# Shaping a minibinder against pyrroloquinoline quinone biosynthesis protein D

A binder that covers a mixed surface has to shield nonpolar side chains from water without stranding the charged groups beside them. The site on pyrroloquinoline quinone biosynthesis protein D from Paracoccus sanguinis posed this problem, since its strands and loops set leucine, valine and methionine among arginines and acids. All structures and outcomes here were computed rather than measured, so every effect on binding is a prediction.

Target sequence: MSAALTDDGRATAGRADPSTASPAQAQPPAAGPGMGVTDRPVLPRGVRLHDDRVRGTKVLLGPETALMLDEIGAAIIAEIDGRRDVAEIGAALAGRYGADLDEVLPDIVEFLADMAGRRLVDQA

Starting 68-residue minibinder: QPRPKGELTMYEFFSGYTPEDIKEFVEENGMAYEYYYALKYVKNNVKDEEEKEELMTAIYKIAAEKLQ

The two are predicted to dock like this:
Amino acid sequence: MSAALTDDGRATAGRADPSTASPAQAQPPAAGPGMGVTDRPVLPRGVRLHDDRVRGTKVLLGPETALMLDEIGAAIIAEIDGRRDVAEIGAALAGRYGADLDEVLPDIVEFLADMAGRRLVDQA
Amino acid sequence: QPRPKGELTMYEFFSGYTPEDIKEFVEENGMAYEYYYALKYVKNNVKDEEEKEELMTAIYKIAAEKLQ
Repeated sequence: MSAALTDDGRATAGRADPSTASPAQAQPPAAGPGMGVTDRPVLPRGVRLHDDRVRGTKVLLGPETALMLDEIGAAIIAEIDGRRDVAEIGAALAGRYGADLDEVLPDIVEFLADMAGRRLVDQA
Repeated sequence: QPRPKGELTMYEFFSGYTPEDIKEFVEENGMAYEYYYALKYVKNNVKDEEEKEELMTAIYKIAAEKLQ
């Protein structure tokens, strides 16, 4: 079965909205190849972020599929370099967007775990 | 087979593109499988035979240059 998307035609990172975030509720993944804050994400061979000018969105291209991303999801993917762990990526994004890391990190973890379940993100 | 919203097959991805958009895509970016799906889409969906042949030839040439 193909992995499910979380939104109306776009994969989302969850919105980094400080007023609705639930800080300090980090939960370890319960099963499967999840993504925790100390894991180092990497894009698998054949997976790349593409700027789809025809549709006006960023797309994560895999070998047989294309996953449309919203702005936040695309920003998370763009930070993946195979060297930094999820916590470091989260800190960079929080700094860039002026957000509180504790409020956005759970959403980033959840997004990357979803991508890992789709085999669009691996761990280094 | 169920598919998530916002996830497209590569065939569906190219269905939103004009033939010129497809050519531009492969010129700027492209992995081997993207050339394969672009060629398959053009072969099956471009109705004008002369345009189809021109596009497939262009994509083959681009693929040959980039896969060296």

In the starting model, a binder loop paired its backbone with target Ala66 and Met68, and two helices lay against the neighboring strands and loops. Each candidate was made from the working design, the best so far, and compared with it. All changes were in the binder.

## F13S

F13S gave a large predicted loss. Phe13, in the binder's first helix, had rested against target Asp52, Val59, Leu61 and Ala66, while its backbone hydrogen-bonded to Arg55. Serine is small and polar and probably left this patch uncovered. The complex could not be modeled reliably, and the change was discarded.

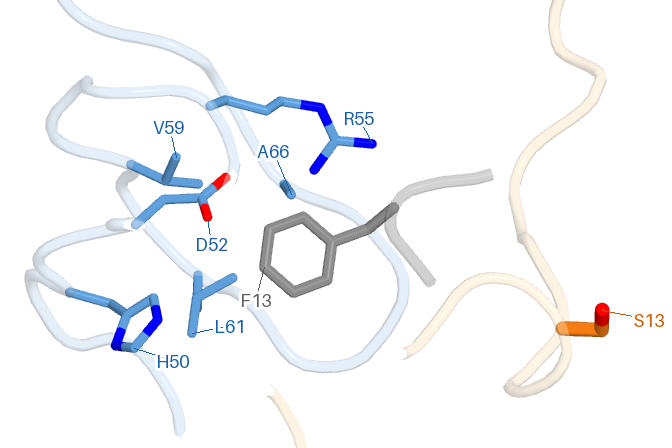
F13S laid onto the earlier pose near target Asp52, Val59, Leu61 and Ala66, with the old side chain gray, the new one orange and target residues blue. Each close-up shows one of several predicted models, with close polar atoms joined by dashes; the discussion ignores those that don't recur across predictions.

## Y17V

Y17V was predicted to impair binding severely. From a binder loop, Tyr17 had hydrogen-bonded to target Asp52 and lain against both it and Val54. Valine has neither the reach nor the hydroxyl, and either deficit could explain why no dependable pose emerged. Tyrosine stayed.

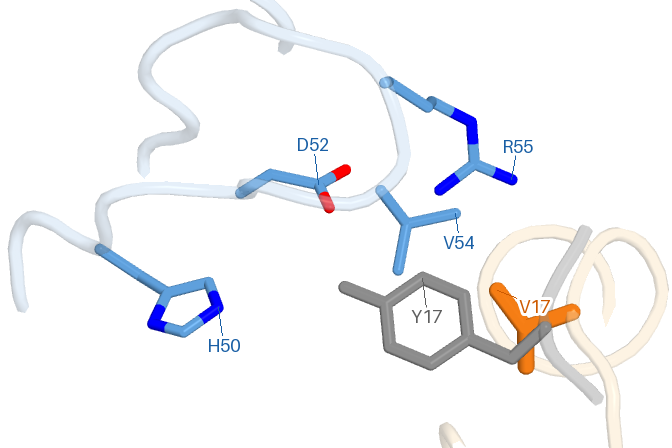
Y17V laid onto the earlier pose near target Asp52 and Val54.

## R3P

R3P produced a large predicted gain and became the working design. Binder Arg3 had only grazed target Ser2, and the proline only grazed target Thr65, but the pose shifted. The backbone of binder Lys5 now bonded to target Arg118, while binder Thr57 and Tyr60 met target Glu64 and Pro63, respectively. Backbone bonds to target Met68 and Glu64 disappeared, as did contact between binder Met10 and target Leu61. Proline restricts the backbone and may have favored this new arrangement of the N-terminal loop.

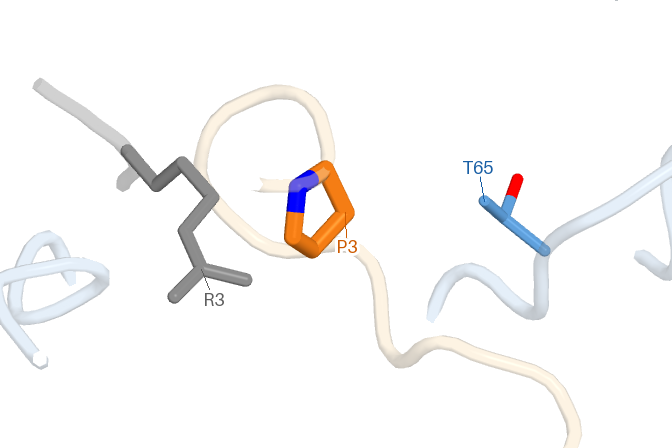
R3P near target Thr65, with the old binder laid onto the new pose.

## N29H

With N29H, predicted binding was much weaker, and the candidate was set aside. Asn29, in the binder's second helix, had touched target Arg48 and hydrogen-bonded to His50. Histidine touched and bonded to both, so the local contacts did not explain the loss. Elsewhere, binder Glu28 lost its salt bridge to target Arg53, and binder Thr57 left target Glu64.

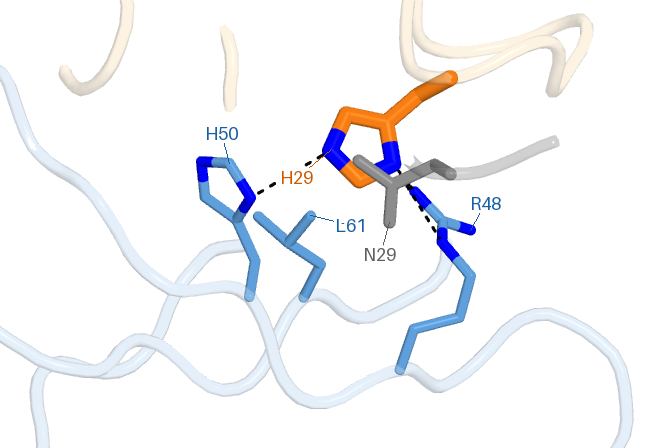
N29H beside target Arg48, His50 and Leu61.

## A63Y

A63Y was far inferior by the score and was rejected. Neither residue at this position in the binder's fourth helix made steady contact with the target. Nearby binder Thr57 and Tyr60 lost their hold on target Glu64 and Pro63, although other contacts formed. The bulky ring may have disturbed the seating of the helix.

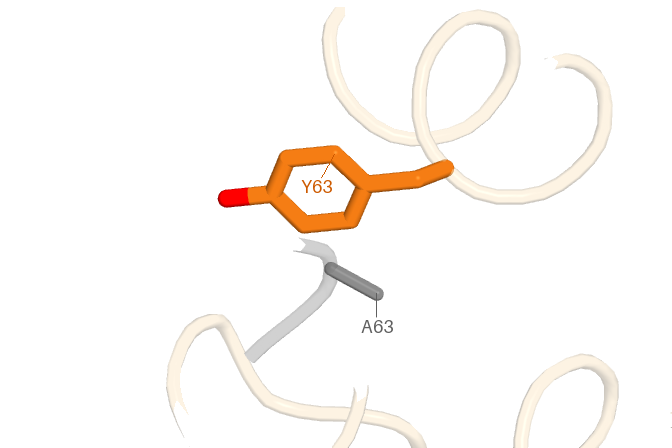
A63Y with the old binder laid onto the new pose and no target residue close enough to draw.

## F13I

F13I was predicted to be deleterious. Isoleucine kept the backbone bond to target Arg55 and the contact with Ala66, but gave up Asp52, Val59 and Leu61. Hydrophobicity alone seemed insufficient, probably because a shorter, branched side chain cannot span the patch as a ring can. Phenylalanine was retained.

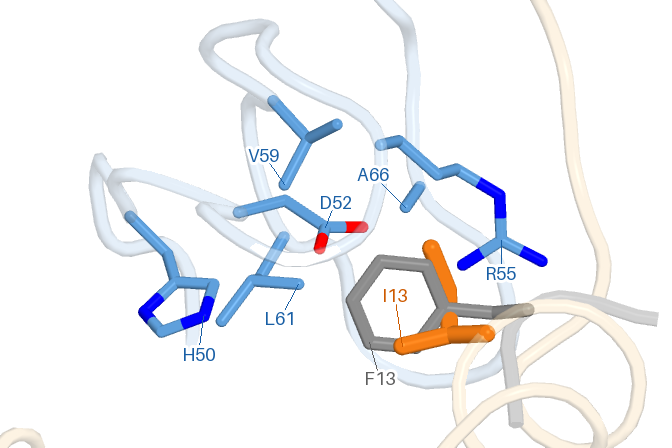
F13I among target Asp52, Arg55, Val59, Leu61 and Ala66.

## Y35M

Y35M was predicted to be neutral. This position in the binder's third helix had no steady target contact with either side chain, which was consistent with its tolerance of the swap. The working design kept tyrosine.

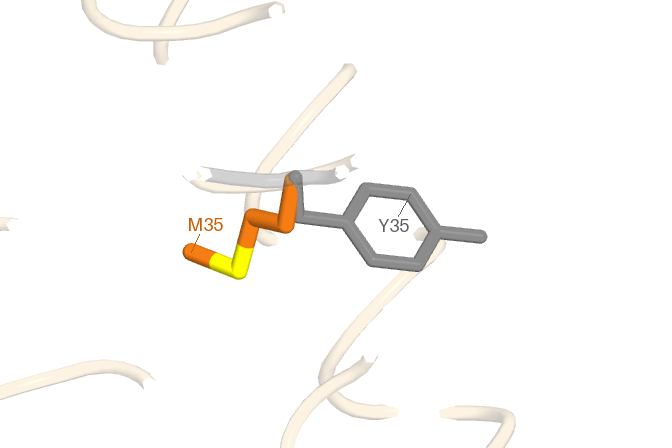
Y35M, with no target residue close enough to draw.

## M10S

For M10S, the result was a predicted loss. Met10, in the binder's first helix, had lain against target Glu64 and Thr65. Serine hydrogen-bonded to the Glu64 backbone through both its hydroxyl and its own backbone, but left Thr65, and binder Lys5 lost its bond to target Arg118. The added bonds apparently did not repay these losses, and methionine stayed.

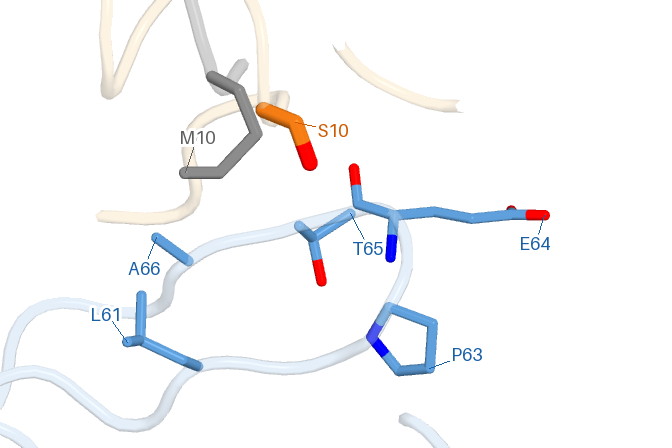
M10S beside target Glu64 and Thr65.

## D21A

D21A left predicted binding essentially unchanged and was not adopted. Asp21, in the binder's second helix, had rested on target Val54, which alanine only brushed. A carboxylate gains little from a nonpolar neighbor, so this contact was probably of little value.

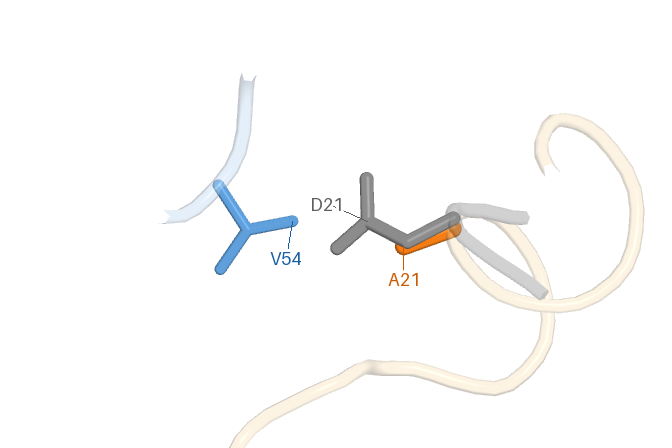
D21A beside target Val54.

## E7W, L8Y, D21E and E28L

Together, E7W, L8Y, D21E and E28L were predicted to be strongly deleterious, and were dropped. Binder Glu7 and Glu28 had formed salt bridges with target Arg118 and Arg53, respectively, which tryptophan and leucine cannot do. Tyrosine added bulk where binder Leu8 had met target Met68, while position 21 merely received a longer acid. No reliable pose was found, and no single change could be blamed.

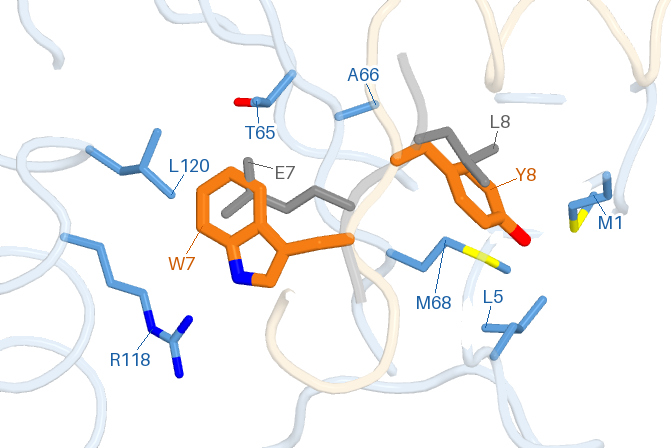
E7W and L8Y near target Thr65, Ala66, Met68 and Arg118.

## G6K, L8E, E12D and Y60L

The combination of G6K, L8E, E12D and Y60L gave a large predicted loss. Binder Lys6 paired its backbone with target Met68, and binder Glu8 formed a salt bridge with target Arg55. However, binder Asp12 lost the backbone bond to that arginine, binder Leu60 scarcely reached target Pro63, and binder Lys5 released target Arg118. The new contacts apparently failed to compensate, and none of the changes was kept.

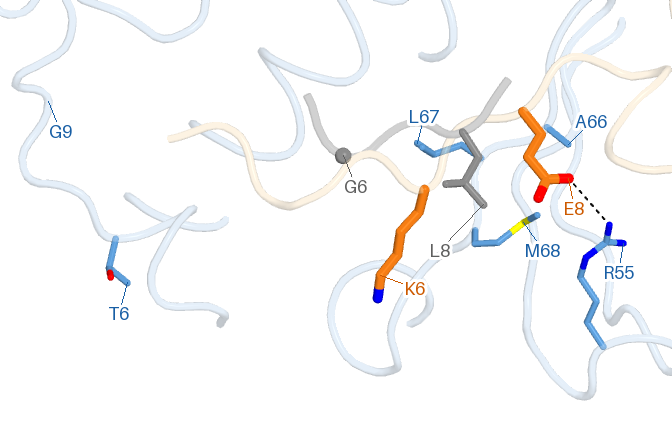
L8E and G6K near target Arg55, Ala66 and Met68.

## E7L, D21G, N29Q and L67E

Predicted binding was far weaker with E7L, D21G, N29Q and L67E, which were discarded. Leucine removed the charge that binder Glu7 had offered target Arg118, along with its hydrogen bond to Thr65. Glycine may have loosened the second helix, and the other changes altered two binder residues that had touched target Arg48. Without a trustworthy pose, these effects could not be separated.

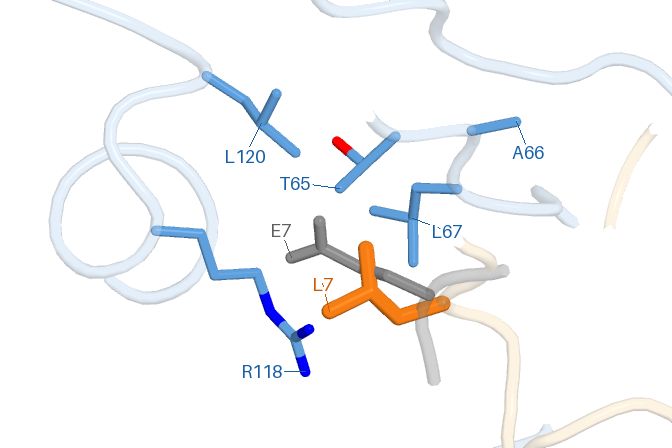
E7L near target Thr65, Leu67 and Arg118.

## K5Y, E7M, D21S and F25I

K5Y, E7M, D21S and F25I were jointly far inferior by the score. Binder Lys5 and Glu7 had both engaged target Arg118, binder Asp21 had met target Val54, and binder Phe25 had covered target His50 and Leu61. Removing the acid at position 7 and the ring at position 25 were plausible causes, but no reliable complex was obtained. The working design stood.

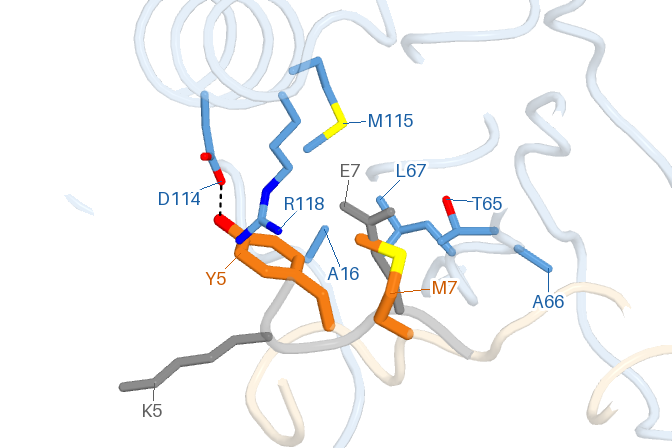
E7M and K5Y near target Thr65, Leu67 and Arg118.

## F13Y, G16P, K61E and E65K

F13Y, G16P, K61E and E65K were predicted to be neutral as a group and were not carried forward. Binder Tyr13 preserved the ring's contacts, hydrogen-bonded to target Asp52 and extended to Arg55 and Met68. Binder Pro16 settled against target Val54 and Arg55, and the backbone of binder Lys65 bonded to target Arg45. K61E, however, replaced a salt bridge to target Glu64 with like charges in close proximity. Gains and losses may have canceled.

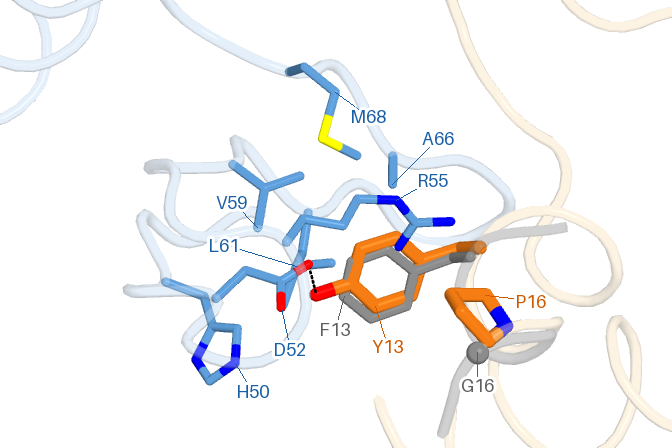
F13Y and G16P near target Asp52, Arg55, Val59, Leu61 and Met68.

## Y17K, F25H, N29Y and L67E

A large predicted loss followed Y17K, F25H, N29Y and L67E, and all were rejected. The candidate removed the binder ring on target Asp52 and Val54, made the ring on His50 and Leu61 more polar, and altered two contacts with Arg48. Lost nonpolar coverage was a possible cause, although no dependable pose was available to check it.

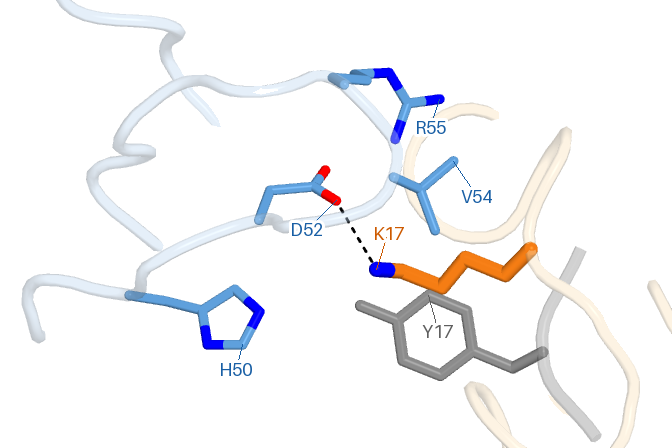
Y17K near target Asp52 and Val54.

## L8T, E24D, T57N and Y60L

L8T, E24D, T57N and Y60L were predicted to impair binding and were not retained. Binder Thr8 kept the backbone pairing with target Ala66 but lost contact with Met68. The shorter acid at binder position 24 no longer reached target Arg53. Binder Asn57 left target Glu64, and binder Leu60 only skimmed target Pro63. Several small losses may have accumulated.

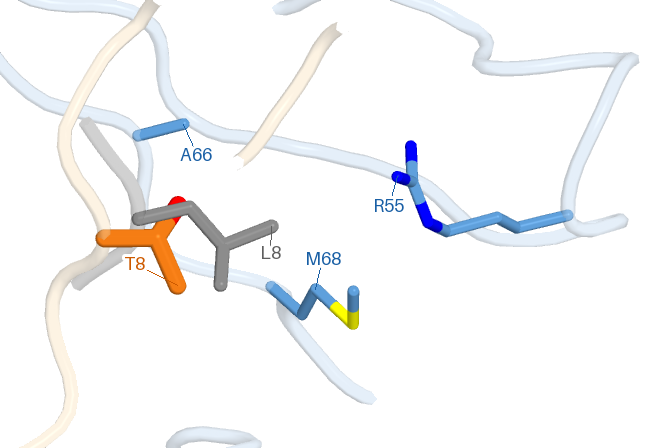
L8T near target Ala66 and Met68.

## F13K

F13K was predicted to be strongly deleterious. Although lysine could in principle pair with target Asp52, it brought a flexible, charged chain to the nonpolar patch of Val59, Leu61 and Ala66. No reliable pose resulted, again suggesting a preference for an aromatic ring, and phenylalanine stayed.

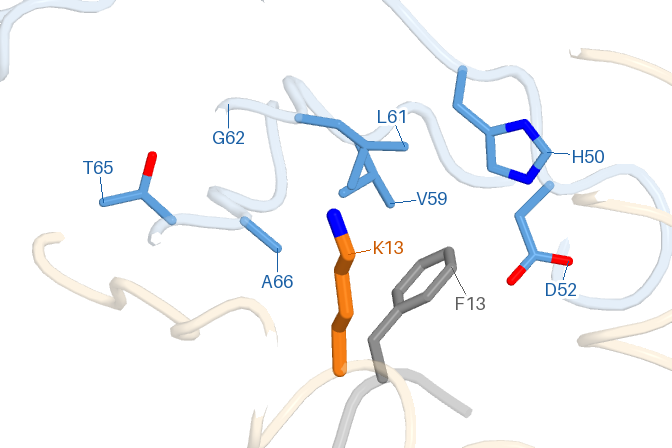
F13K near target Asp52, Val59, Leu61 and Ala66.

## N29H, N44E, E51L and E53R

N29H, N44E, E51L and E53R were predicted to improve binding, and all four entered the working design. Binder His29 again touched and hydrogen-bonded to target Arg48 and His50, whereas asparagine had bonded only to His50. The other changes, in the third and fourth helices, made no steady target contact before or after. Since N29H alone had given a large predicted loss, the gain evidently depended on its companions. They may have acted through the binder's fold or charge, but the contacts did not explain how.

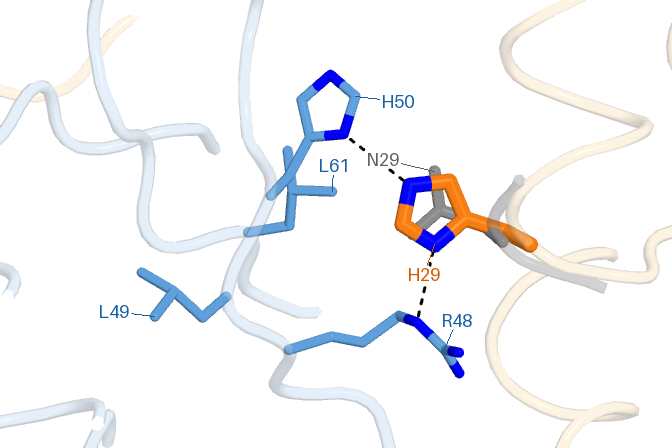
N29H beside target Arg48, His50 and Leu61.

## F25I

With F25I, predicted binding was much weaker, and phenylalanine was kept. Binder Phe25 had bridged target His50 and Leu61, but isoleucine reached only His50. The pose shifted, breaking hydrogen bonds from binder Lys5 to target Arg118 and from binder His29 to target Arg48. The broad ring probably helped seat the second helix.

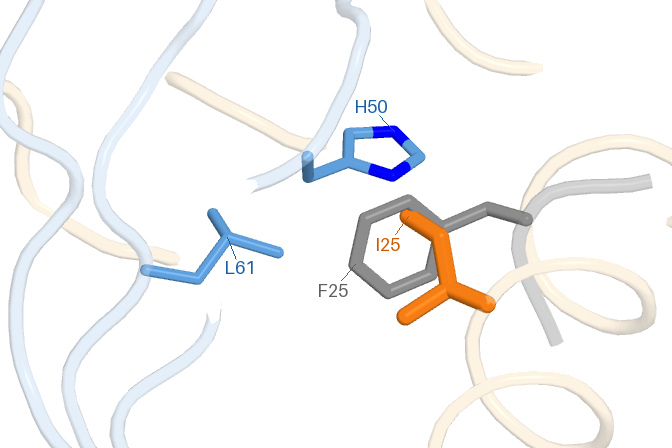
F25I beside target His50 and Leu61.

## What the predictions favored

The best design carried R3P, N29H, N44E, E51L and E53R. It was far superior to the start by the score, and its interface was modeled with confidence.

Final sequence: QPPPKGELTMYEFFSGYTPEDIKEFVEEHGMAYEYYYALKYVKENVKDEELKRELMTAIYKIAAEKLQ

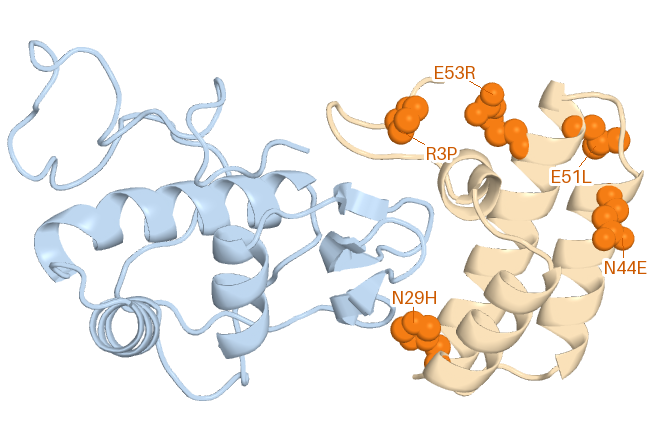
The final complex, with the target pale blue, the binder pale orange and side chains that differ from the start as orange spheres.

The predictions favored three aromatic binder residues at the center: Phe13 over target Val59, Leu61 and Ala66, Tyr17 at target Asp52 and Val54, and Phe25 across target His50 and Leu61. Tyrosine at position 13 appeared tolerable, though only tested with other changes.

Around this core, they favored proline at binder position 3, methionine over serine at 10, and alanine over tyrosine at 63. An acid at binder position 7 facing target Arg118 and a base at 61 facing target Glu64 suited the site chemically, but neither was tested alone. Histidine at 29 was favored only alongside the changes at 44, 51 and 53.

The changes to avoid were chiefly those that replaced a central ring with a small, branched or charged side chain, or that gave up established packing for an extra polar contact.